# Editing a minibinder against a PPM-type phosphatase domain

A phenylalanine juts from a helix of the target, a PPM-type phosphatase domain-containing protein from Chloroflexota, close to the edge of a β-sheet. A 93-residue minibinder is modelled with its first strand along that edge and its first helix against a neighbouring loop. All structures and binding outcomes here are computed, and none is measured.

Target: MEIVGATDLGQKRQRNEDSFRIIESEDCPSNIDGVLIVADGMGGHAAGDVASQIAVDTFVEEFAGPEIRDSEEILVTMGDVLKRANSLIYEAGRRNEGGSMGTTCTAAVISQGKIHVAHAGDSRGYLQRDQGLRQLTEDHSWVAQLAKEGHITSEQARVHPSRNVITRALGIENELVPDIITEELRAGDKVLLCSDGLHGLVEDGEINEVLDSTSIQEALFTLIQLANDKGGDDNITAVVAAIH

Starting binder: MLRKLDPLQRELAAFRRKHPGQAYSFIYEFKGAPFPTLKVKPPSEEARRELAEVAERVRRLAEELERRGELRIVRFELKIGDDEAFLELEIRE

Backbone model:
Amino acid sequence: MEIVGATDLGQKRQRNEDSFRIIESEDCPSNIDGVLIVADGMGGHAAGDVASQIAVDTFVEEFAGPEIRDSEEILVTMGDVLKRANSLIYEAGRRNEGGSMGTTCTAAVISQGKIHVAHAGDSRGYLQRDQGLRQLTEDHSWVAQLAKEGHITSEQARVHPSRNVITRALGIENELVPDIITEELRAGDKVLLCSDGLHGLVEDGEINEVLDSTSIQEALFTLIQLANDKGGDDNITAVVAAIH
Amino acid sequence: MLRKLDPLQRELAAFRRKHPGQAYSFIYEFKGAPFPTLKVKPPSEEARRELAEVAERVRRLAEELERRGELRIVRFELKIGDDEAFLELEIRE
């Protein structure tokens, strides 16, 4: 299994408030093959980069150690980590003079032929299989809710004036309810986690074509370049895993 | 570690923004190490001259962080070719 990740400031932002981490198999507990994490931070006066950093660091502290025993313990731990990160960010936000801070978090643990995803916000997880791309996560955004209720189309949601309004994130409220998703993996699969700086500018069909036609390292750099060429409106972060 | 690289990332992004459609920048991670990277395809004559200046500023910033014990510079590479030019660092804690 290969894992690569990258982040870029974008064309317009002065600070990178995204964070990502990769834990490869040699640094994981024995039954975990890899960990991927993307967090998209928000808040004034560098609060967003603090929030996203807390999210990824909290996850790393738990999953870089030796002692996670089975799939059910992995799922419970992922949920507990996100809830702990939420509490840490919430408390940090209460001390912050510039107001609250928050972050999205999409984290994946790969173990024993499965991917486990813990998710809050509008960052995304995708699975590419057999030359097709499928989103694993559901966006916690206002426009995703409108689309689910039938008020707008998916195409309208993508370009909506309020497309950046999220409905769930770490650190905003005292309690967090993350989404937990589990899927079976197959050899040849590719997993992508990304912030909205990528998927807000690069359409799923373009993401699929890049992932399908190139190595994951070349794909990663091409996707970031595409987002910048389409305006680079936000920080751009992606992590890709290729399953063998 | 990525927040400690913010001054470097800002320098690379400033160059990219001056060379739209030619340059791109990012920090990628490989084998646990961050790689601040700037690439130019193809480099104009102006971009070639400016890349040497950016490389010197990035080197000084990285060495200051290293002097403070915040990182270690494993590799510093500047390459200017006909079809591609790039600046890349390999960083460790």
């Amino acid at each position: 299994m290969e894992i690569v990740g990258a982040t870029d400031l974008g064309q317009k932002r002065q600070r990178n408030e995204d964070s990502f981490r990769i834990i490869e198999s040699e640094d994981c507990p024995s039954n975990i093959d890899g960990v991927l994490i993307v967090a998209d931070g928000m808040g004034g006066h560098a609060a967003g980069d603090v929030a996203s950093q807390i999210a990824v660091d909290t996850f790393v502290e738990e999953f870089a150690g030796p002692e996670i025993r089975d799939s059910e313990e992995i799922l419970v731990t992922m949920g507990d980590v996100l809830k702990r990160a939420n509490s840490l960010i919430y408390e940090a936000g209460r001390r912050n003079e510039g107001g609250s801070m928050g972050t999205t978090c999409t984290a994946a643990v790969i173990s024993q032929g499965k991917i486990h995803v813990a998710h809050a916000g509008d960052s995304r997880g995708y699975l590419q299989r057999d030359q097709g791309l499928r989103q694993l996560t559901e966006d916690h955004s206002w426009v995703a809710q409108l689309a689910k209720e039938g008020h707008i189309t998916s195409e309208q949601a993508r370009v909506h004036p309020s497309r950046n309004v999220i409905t769930r994130a770490l650190g905003i409220e005292n309690e967090l309810v993350p989404d937990i998703i589990t899927e079976e993996l197959r050899a040849g699969d590719k997993v992508l986690l990304c912030s909205d700086g990528l998927h807000g500018l690069v359409e799923d069909g373009e993401i699929n074509e890049v992932l399908d036609s190139t190595s994951i390292q070349e794909a990663l750099f091409t996707l970031i370049q595409l987002a910048n060429d389409k305006g680079g409106d936000d920080n751009i972060t992606a992590v890709v895993a290729a399953i063998h | 570690m990525l927040r400690k690289l913010d001054p470097l990332q800002r320098e690379l992004a400033a160059f990219r923004r001056k060379h739209p459609g030619q340059a791109y920048s990012f920090i990628y991670e490989f084998k646990g190490a961050p790689f601040p990277t700037l690439k130019v395809k193809p480099p104009s004559e102006e971009a070639r001259r400016e890349l040497a200046e950016v490389a010197e500023r990035v080197r000084r910033l990285a060495e200051e962080l290293e002097r403070r014990g915040e990182l270690r510079i494993v590799r510093f590479e500047l390459k200017i070719g006909d079809d591609e030019a790039f600046l890349e660092l390999e960083i460790r804690e």

Each round edits the reference, meaning the best binder so far, which is initially the starting design.

## Round 1

Binder F26, in the first strand, rests on the target's phenylalanine, F221, while I27 pairs its backbone with target T7. Does F26H+I27H leave predicted binding better or worse than the reference?

Far worse. The model finds no reliable placement for the binder. Two adjacent polar rings may unsettle the pairing strand, though neither edit can be blamed individually.

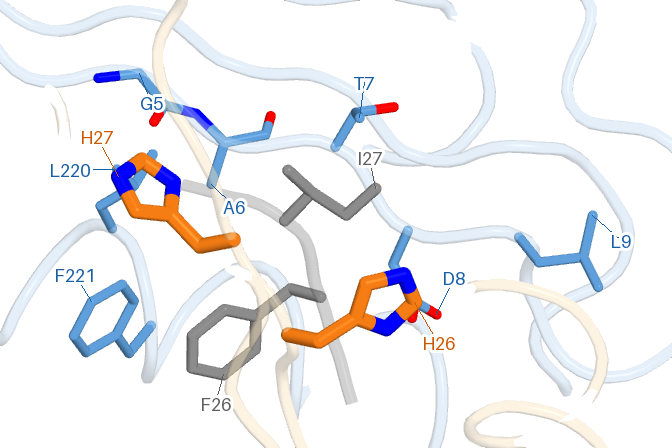
F26H+I27H laid onto the reference pose near target T7 and F221, with old side chains gray, new ones orange and target residues blue. In every panel, a dashed line is a polar contact in that particular model; the text counts only contacts that most of the models share.

## Round 2

Binder R3, in the first helix, forms a salt bridge with target D49, and Y24, in the first strand, lies against target Q225. Is R3K+Y24R predicted to be the better binder?

Yes, and it becomes the reference. K3 keeps the salt bridge and hydrogen-bonds to the backbone of target N16 and D18. R24 still touches Q225 and adds a salt bridge to target E218. Elsewhere, binder F30 settles against target E2 and V4, and binder R10 no longer sits near the like-charged target R15. Better charge matching plausibly helps, but the edits share the credit.

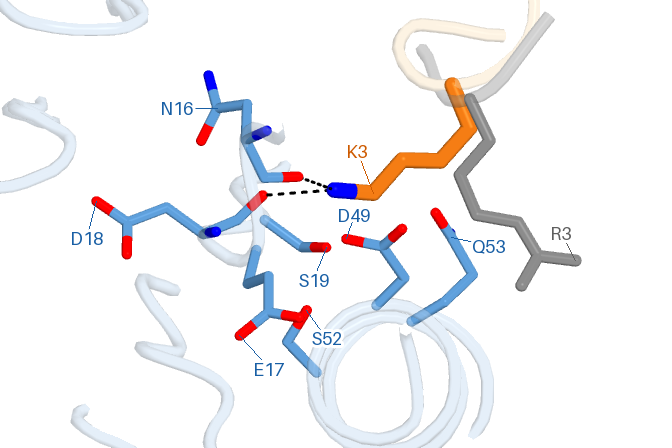
R3K beside target N16, D18 and D49.

## Round 3

Along the first strand, binder S25 hydrogen-bonds to target D8, F26 meets target F221, and F30 covers target E2 and V4. Is S25Y+F26R+F30Y a predicted gain, loss or neutral change?

A large loss, with no dependable pose. Tyrosine may crowd the space serine occupied, and arginine may suit F221 less well than a ring does.

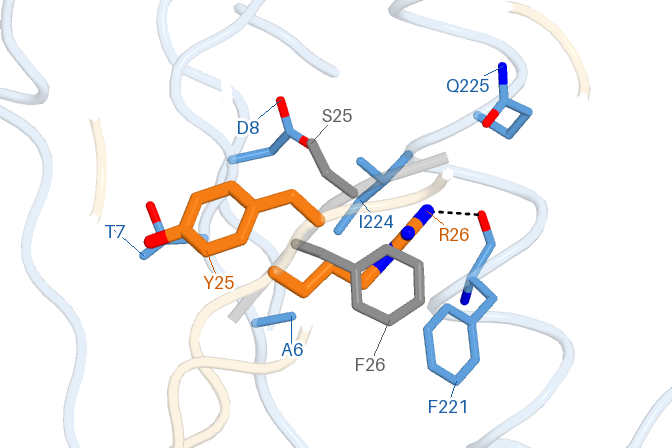
F26R and S25Y near target D8, F221 and Q225.

## Round 4

Binder A23, in the first strand, has no lasting target contact, while I27 makes the backbone link to target T7. With A23L+I27A, is binding expected to be better or worse?

Much worse, and the binder's position becomes uncertain. Alanine has the same backbone groups but favors strands less than isoleucine, so the pairing may lose support. Added bulk at 23 could also contribute.

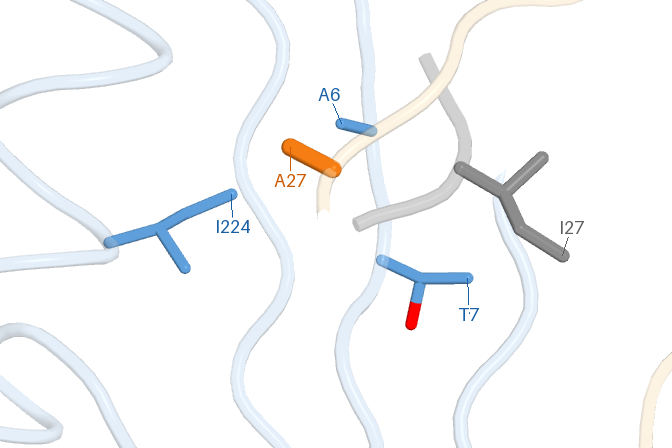
I27A with target A6, T7 and I224.

## Round 5

Binder F26 touches target F221, I27 pairs with target T7, and E29 pairs with target G5 while leaning on target F20. Does F26R+I27T+E29Q make the better predicted binder?

No, it is predicted far worse and has no convincing pose. Threonine keeps isoleucine's branching but is more polar. Together with the loss of the ring at 26, that may weaken the strand's fit.

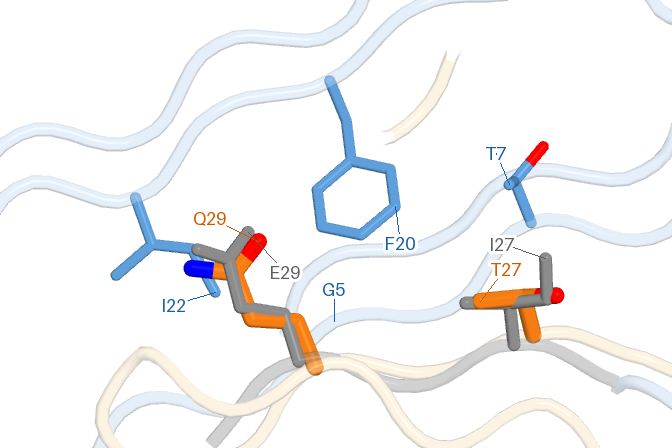
E29Q and I27T near target G5, T7 and F20.

## Round 6

Binder L2, in the opening loop, touches target F20. In the first helix, K3 engages target D49 and the backbone of N16 and D18, while Q9 rests on target L9 and hydrogen-bonds to N16. Should L2F+K3R+Q9K count as a modelled gain, a loss or neutral?

A large loss, leaving no trustworthy pose. The starting design docks with arginine at 3, which shifts suspicion to the others. Lysine at 9, for instance, lacks glutamine's ability to both donate and accept hydrogen bonds.

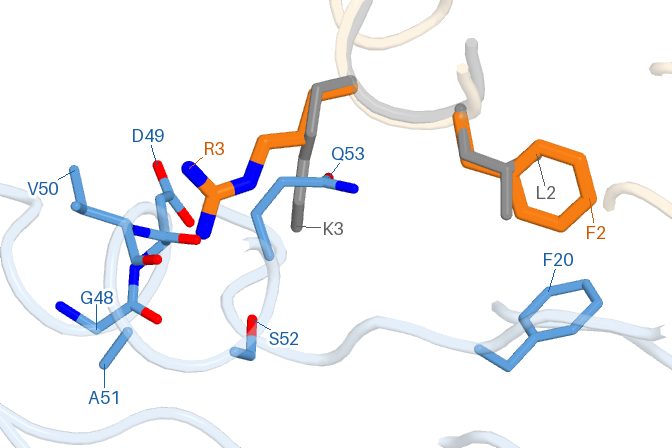
K3R and L2F laid onto the reference pose near target F20, D49 and Q53.

## Round 7

Binder Q9 hydrogen-bonds to target N16, and S25 is the strand serine that starts out bonded to target D8. Does Q9M+S25R make predicted binding better or worse?

Far worse, and the model cannot settle on a complex. Methionine gives up the amide that meets N16. Arginine could complement D8 in charge but may be too long for the space.

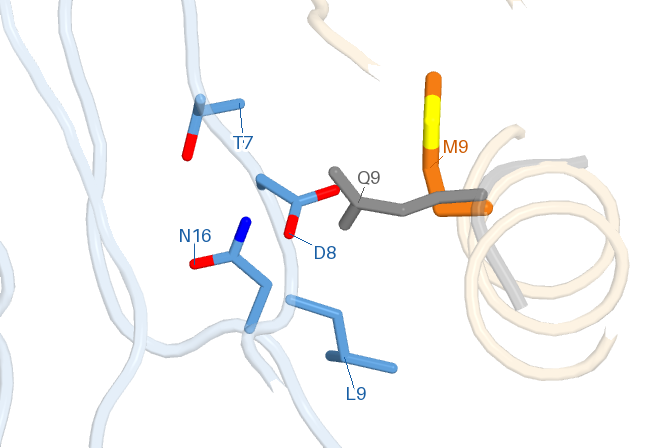
Q9M laid onto the reference pose near target L9 and N16.

## Round 8

Binder R24 bridges to target E218 and touches Q225. L89, in the fourth strand, and E93, at the chain's end, have no persistent target contacts. Is R24Y+L89F+E93R predicted to beat the reference?

No, it is predicted much worse, without a reliable pose. Tyrosine cannot form the salt bridge, but the starting design docks with it, so the contacts do not fully explain this result.

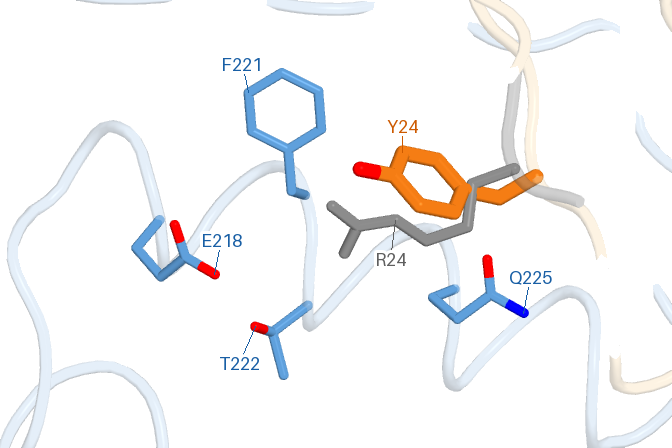
R24Y beside target E218, F221 and Q225.

## Round 9

Binder R17, in the first helix, hydrogen-bonds to the backbone of target G10, Q11 and R13. R24 reaches target E218 and Q225, and loop residue P42 makes no regular contact. Is R17K+R24Y+P42K a gain, a loss or neutral in the prediction?

A large loss, although the binder still docks. Of those backbone bonds, K17 keeps only the one to Q11. Y24 touches Q225 without the salt bridge, K42 finds no partner, and binder F30 leaves target E2 and V4. Arginine's broad guanidinium group probably spans the loop's carbonyls in a way lysine cannot, though its share of the loss is unknown.

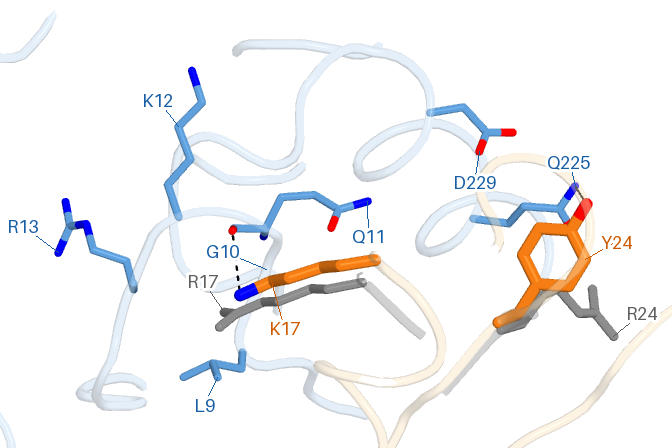
R17K and R24Y with target G10, Q11, R13 and Q225.

## Round 10

Binder Q9 meets target L9 and N16, R24 meets target E218 and Q225, and F26 meets target F221. Is modelled binding better or worse after Q9V+R24Y+F26V?

Far worse, and no pose is well supported. An amide, a charge and a ring disappear together, and the short valines probably cannot reach the former partners.

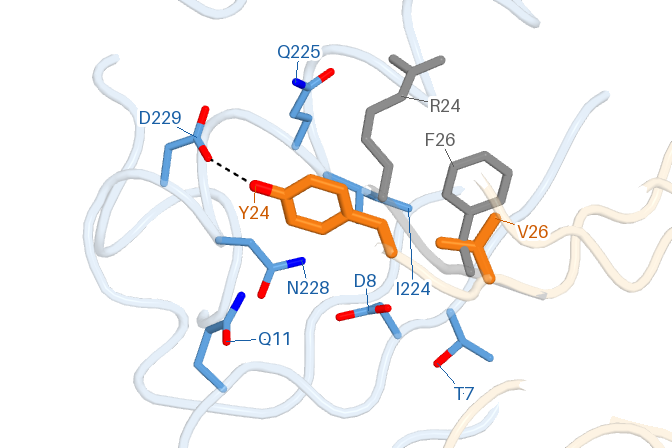
R24Y and F26V near target D8, I224 and Q225.

## Round 11

Binder R17 grips the backbone of the target loop around Q11, and S25 offers a hydroxyl near target D8. Is R17L+S25A expected to be the better binder?

No, it is expected to be far worse, and its placement is unresolved. Neither new side chain can hydrogen-bond. As in round 9, losing the arginine is a plausible cause, but again it is not changed alone.

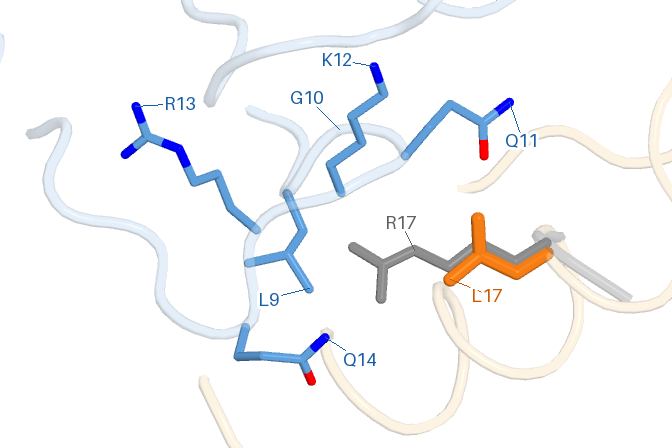
R17L laid onto the reference pose beside target G10, Q11 and R13.

## Round 12

Binder Q9 hydrogen-bonds to target N16, and I27 pairs with target T7. Does Q9E+I27A rate as a predicted gain, loss or neutral change?

A large loss, with no credible docking. Glutamate keeps glutamine's shape but cannot ordinarily donate a hydrogen bond. I27A also appears in round 4, so either edit might be responsible.

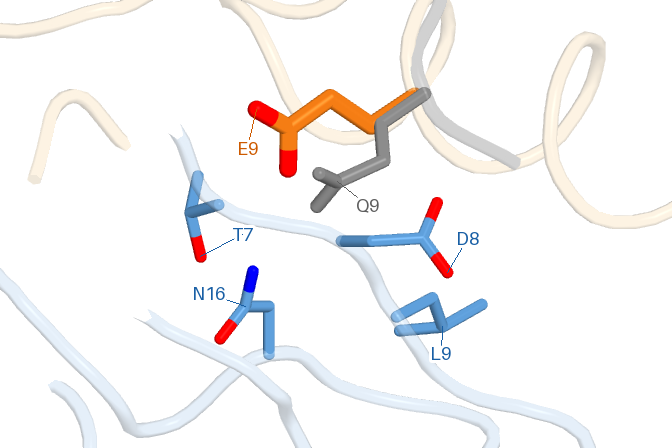
Q9E laid onto the reference pose near target D8, L9 and N16.

## Round 13

Binder A13, in the first helix, sits against target L9. E29 contacts target G5 and F20, and K39, in the second strand, grazes target F221. Does A13L+E29A+K39Y leave computed binding better or worse?

Much worse, and the model loses track of where the binder sits. Leucine may overfill a close approach to L9, while alanine at 29 offers F20 less surface.

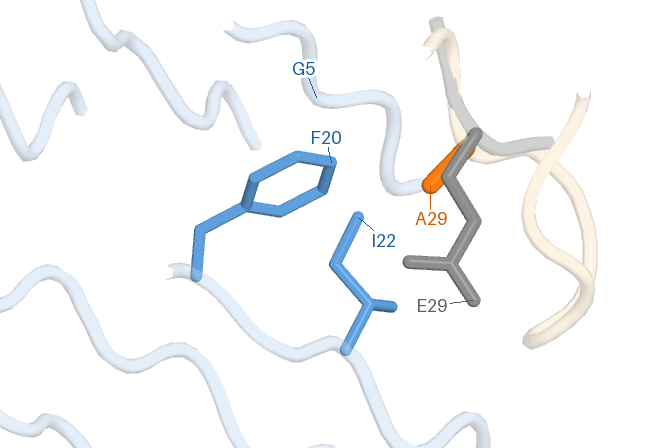
E29A with target G5, F20 and I22.

## Round 14

Binder L2 touches target F20, F26 lies on target F221, and P34, in the second strand, has no stable target contact. Is L2Q+F26H+P34I the better binder in the prediction?

Yes, by a wide margin, and it becomes the reference. H26 stays on F221 and also reaches target I224, while Q2 and I34 make no consistent contact. Binder Q9 gains a hydrogen bond to the backbone of target L9, R17 touches target K12, and R24 moves against F221. The R24 salt bridge to target E218, the S25 bond to target D8 and the contact of binder Y28 with F221 all disappear, so none seems essential.

Histidine keeps a flat ring in a smaller size, and replacing proline may steady the second strand, but no edit is isolated. F26H also appears in round 1, which suggests that I27H or the different surrounding sequence causes that loss.

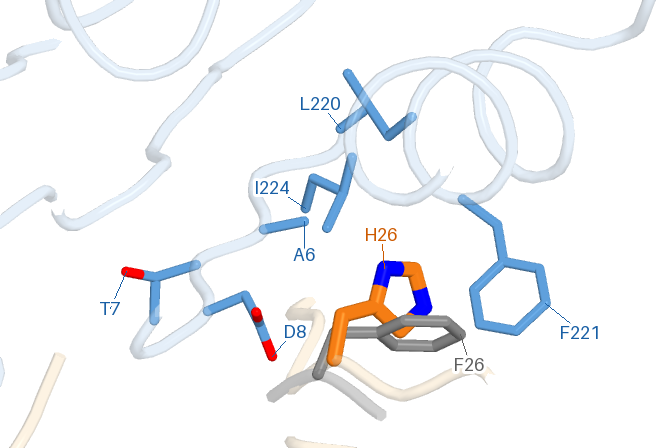
F26H beside target F221 and I224.

## Round 15

Binder I27 pairs its backbone with target T7, while E50, in the second helix, has no sustained target contact. Is I27M+E50D a predicted gain, a loss or neutral?

A large loss. M27 preserves the backbone bond, and D50 still has no partner. Binder Y28 regains target F221, but R24 leaves it, H26 loses target I224, and F30 loses target Q217. Unbranched methionine may brace the strand less well, although aspartate could also weaken the helix.

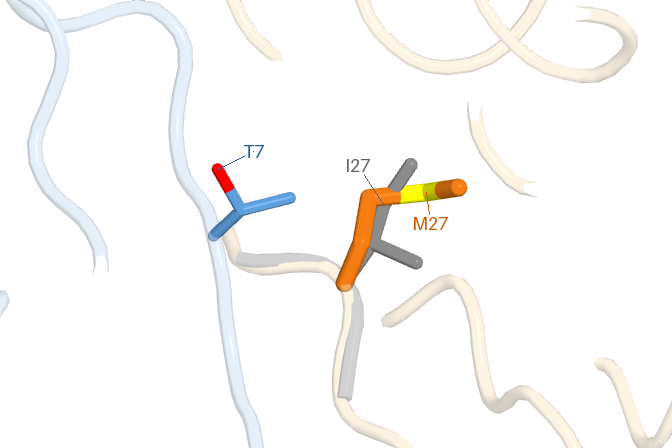
I27M beside target T7.

## What the predictions favor

The best design comes from round 14 and carries L2Q+R3K+Y24R+F26H+P34I. It is predicted to bind far better than the start, with a confidently modelled interface.

Final binder: MQKKLDPLQRELAAFRRKHPGQARSHIYEFKGAIFPTLKVKPPSEEARRELAEVAERVRRLAEELERRGELRIVRFELKIGDDEAFLELEIRE

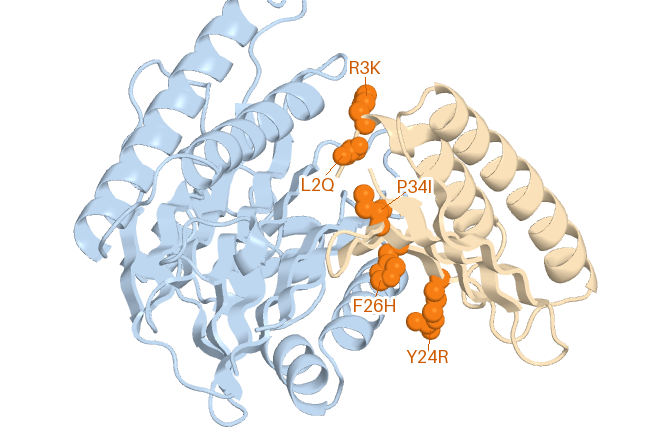
The final complex, with the target pale blue, the binder pale orange and side chains that differ from the start as orange spheres.

Because the edits come in groups, these preferences are inferences. The predictions favor a binder strand that pairs with target T7 and G5 through positions 27 and 29. Isoleucine suits 27, where every replacement belongs to a much poorer predicted binder. Binder Y28 covers target A6, E29 meets target F20, and F30 lies over target E2, V4 and Q217.

Around target F221, the models favor a flat ring at binder 26, histidine in the best design, with long basic side chains at 24 and 39 and a small serine at 25.

On the binder's first helix, they favor lysine at 3 for target D49, glutamine at 9 for target L9 and N16, and a small alanine at 13. The retained R16 pairs with target D8, and R17 holds the backbone from target G10 to R13.

The predictions argue against adding bulk at binder 13 or 25, removing the ring at 26, and replacing Q9, R17 or I27, even with similar residues.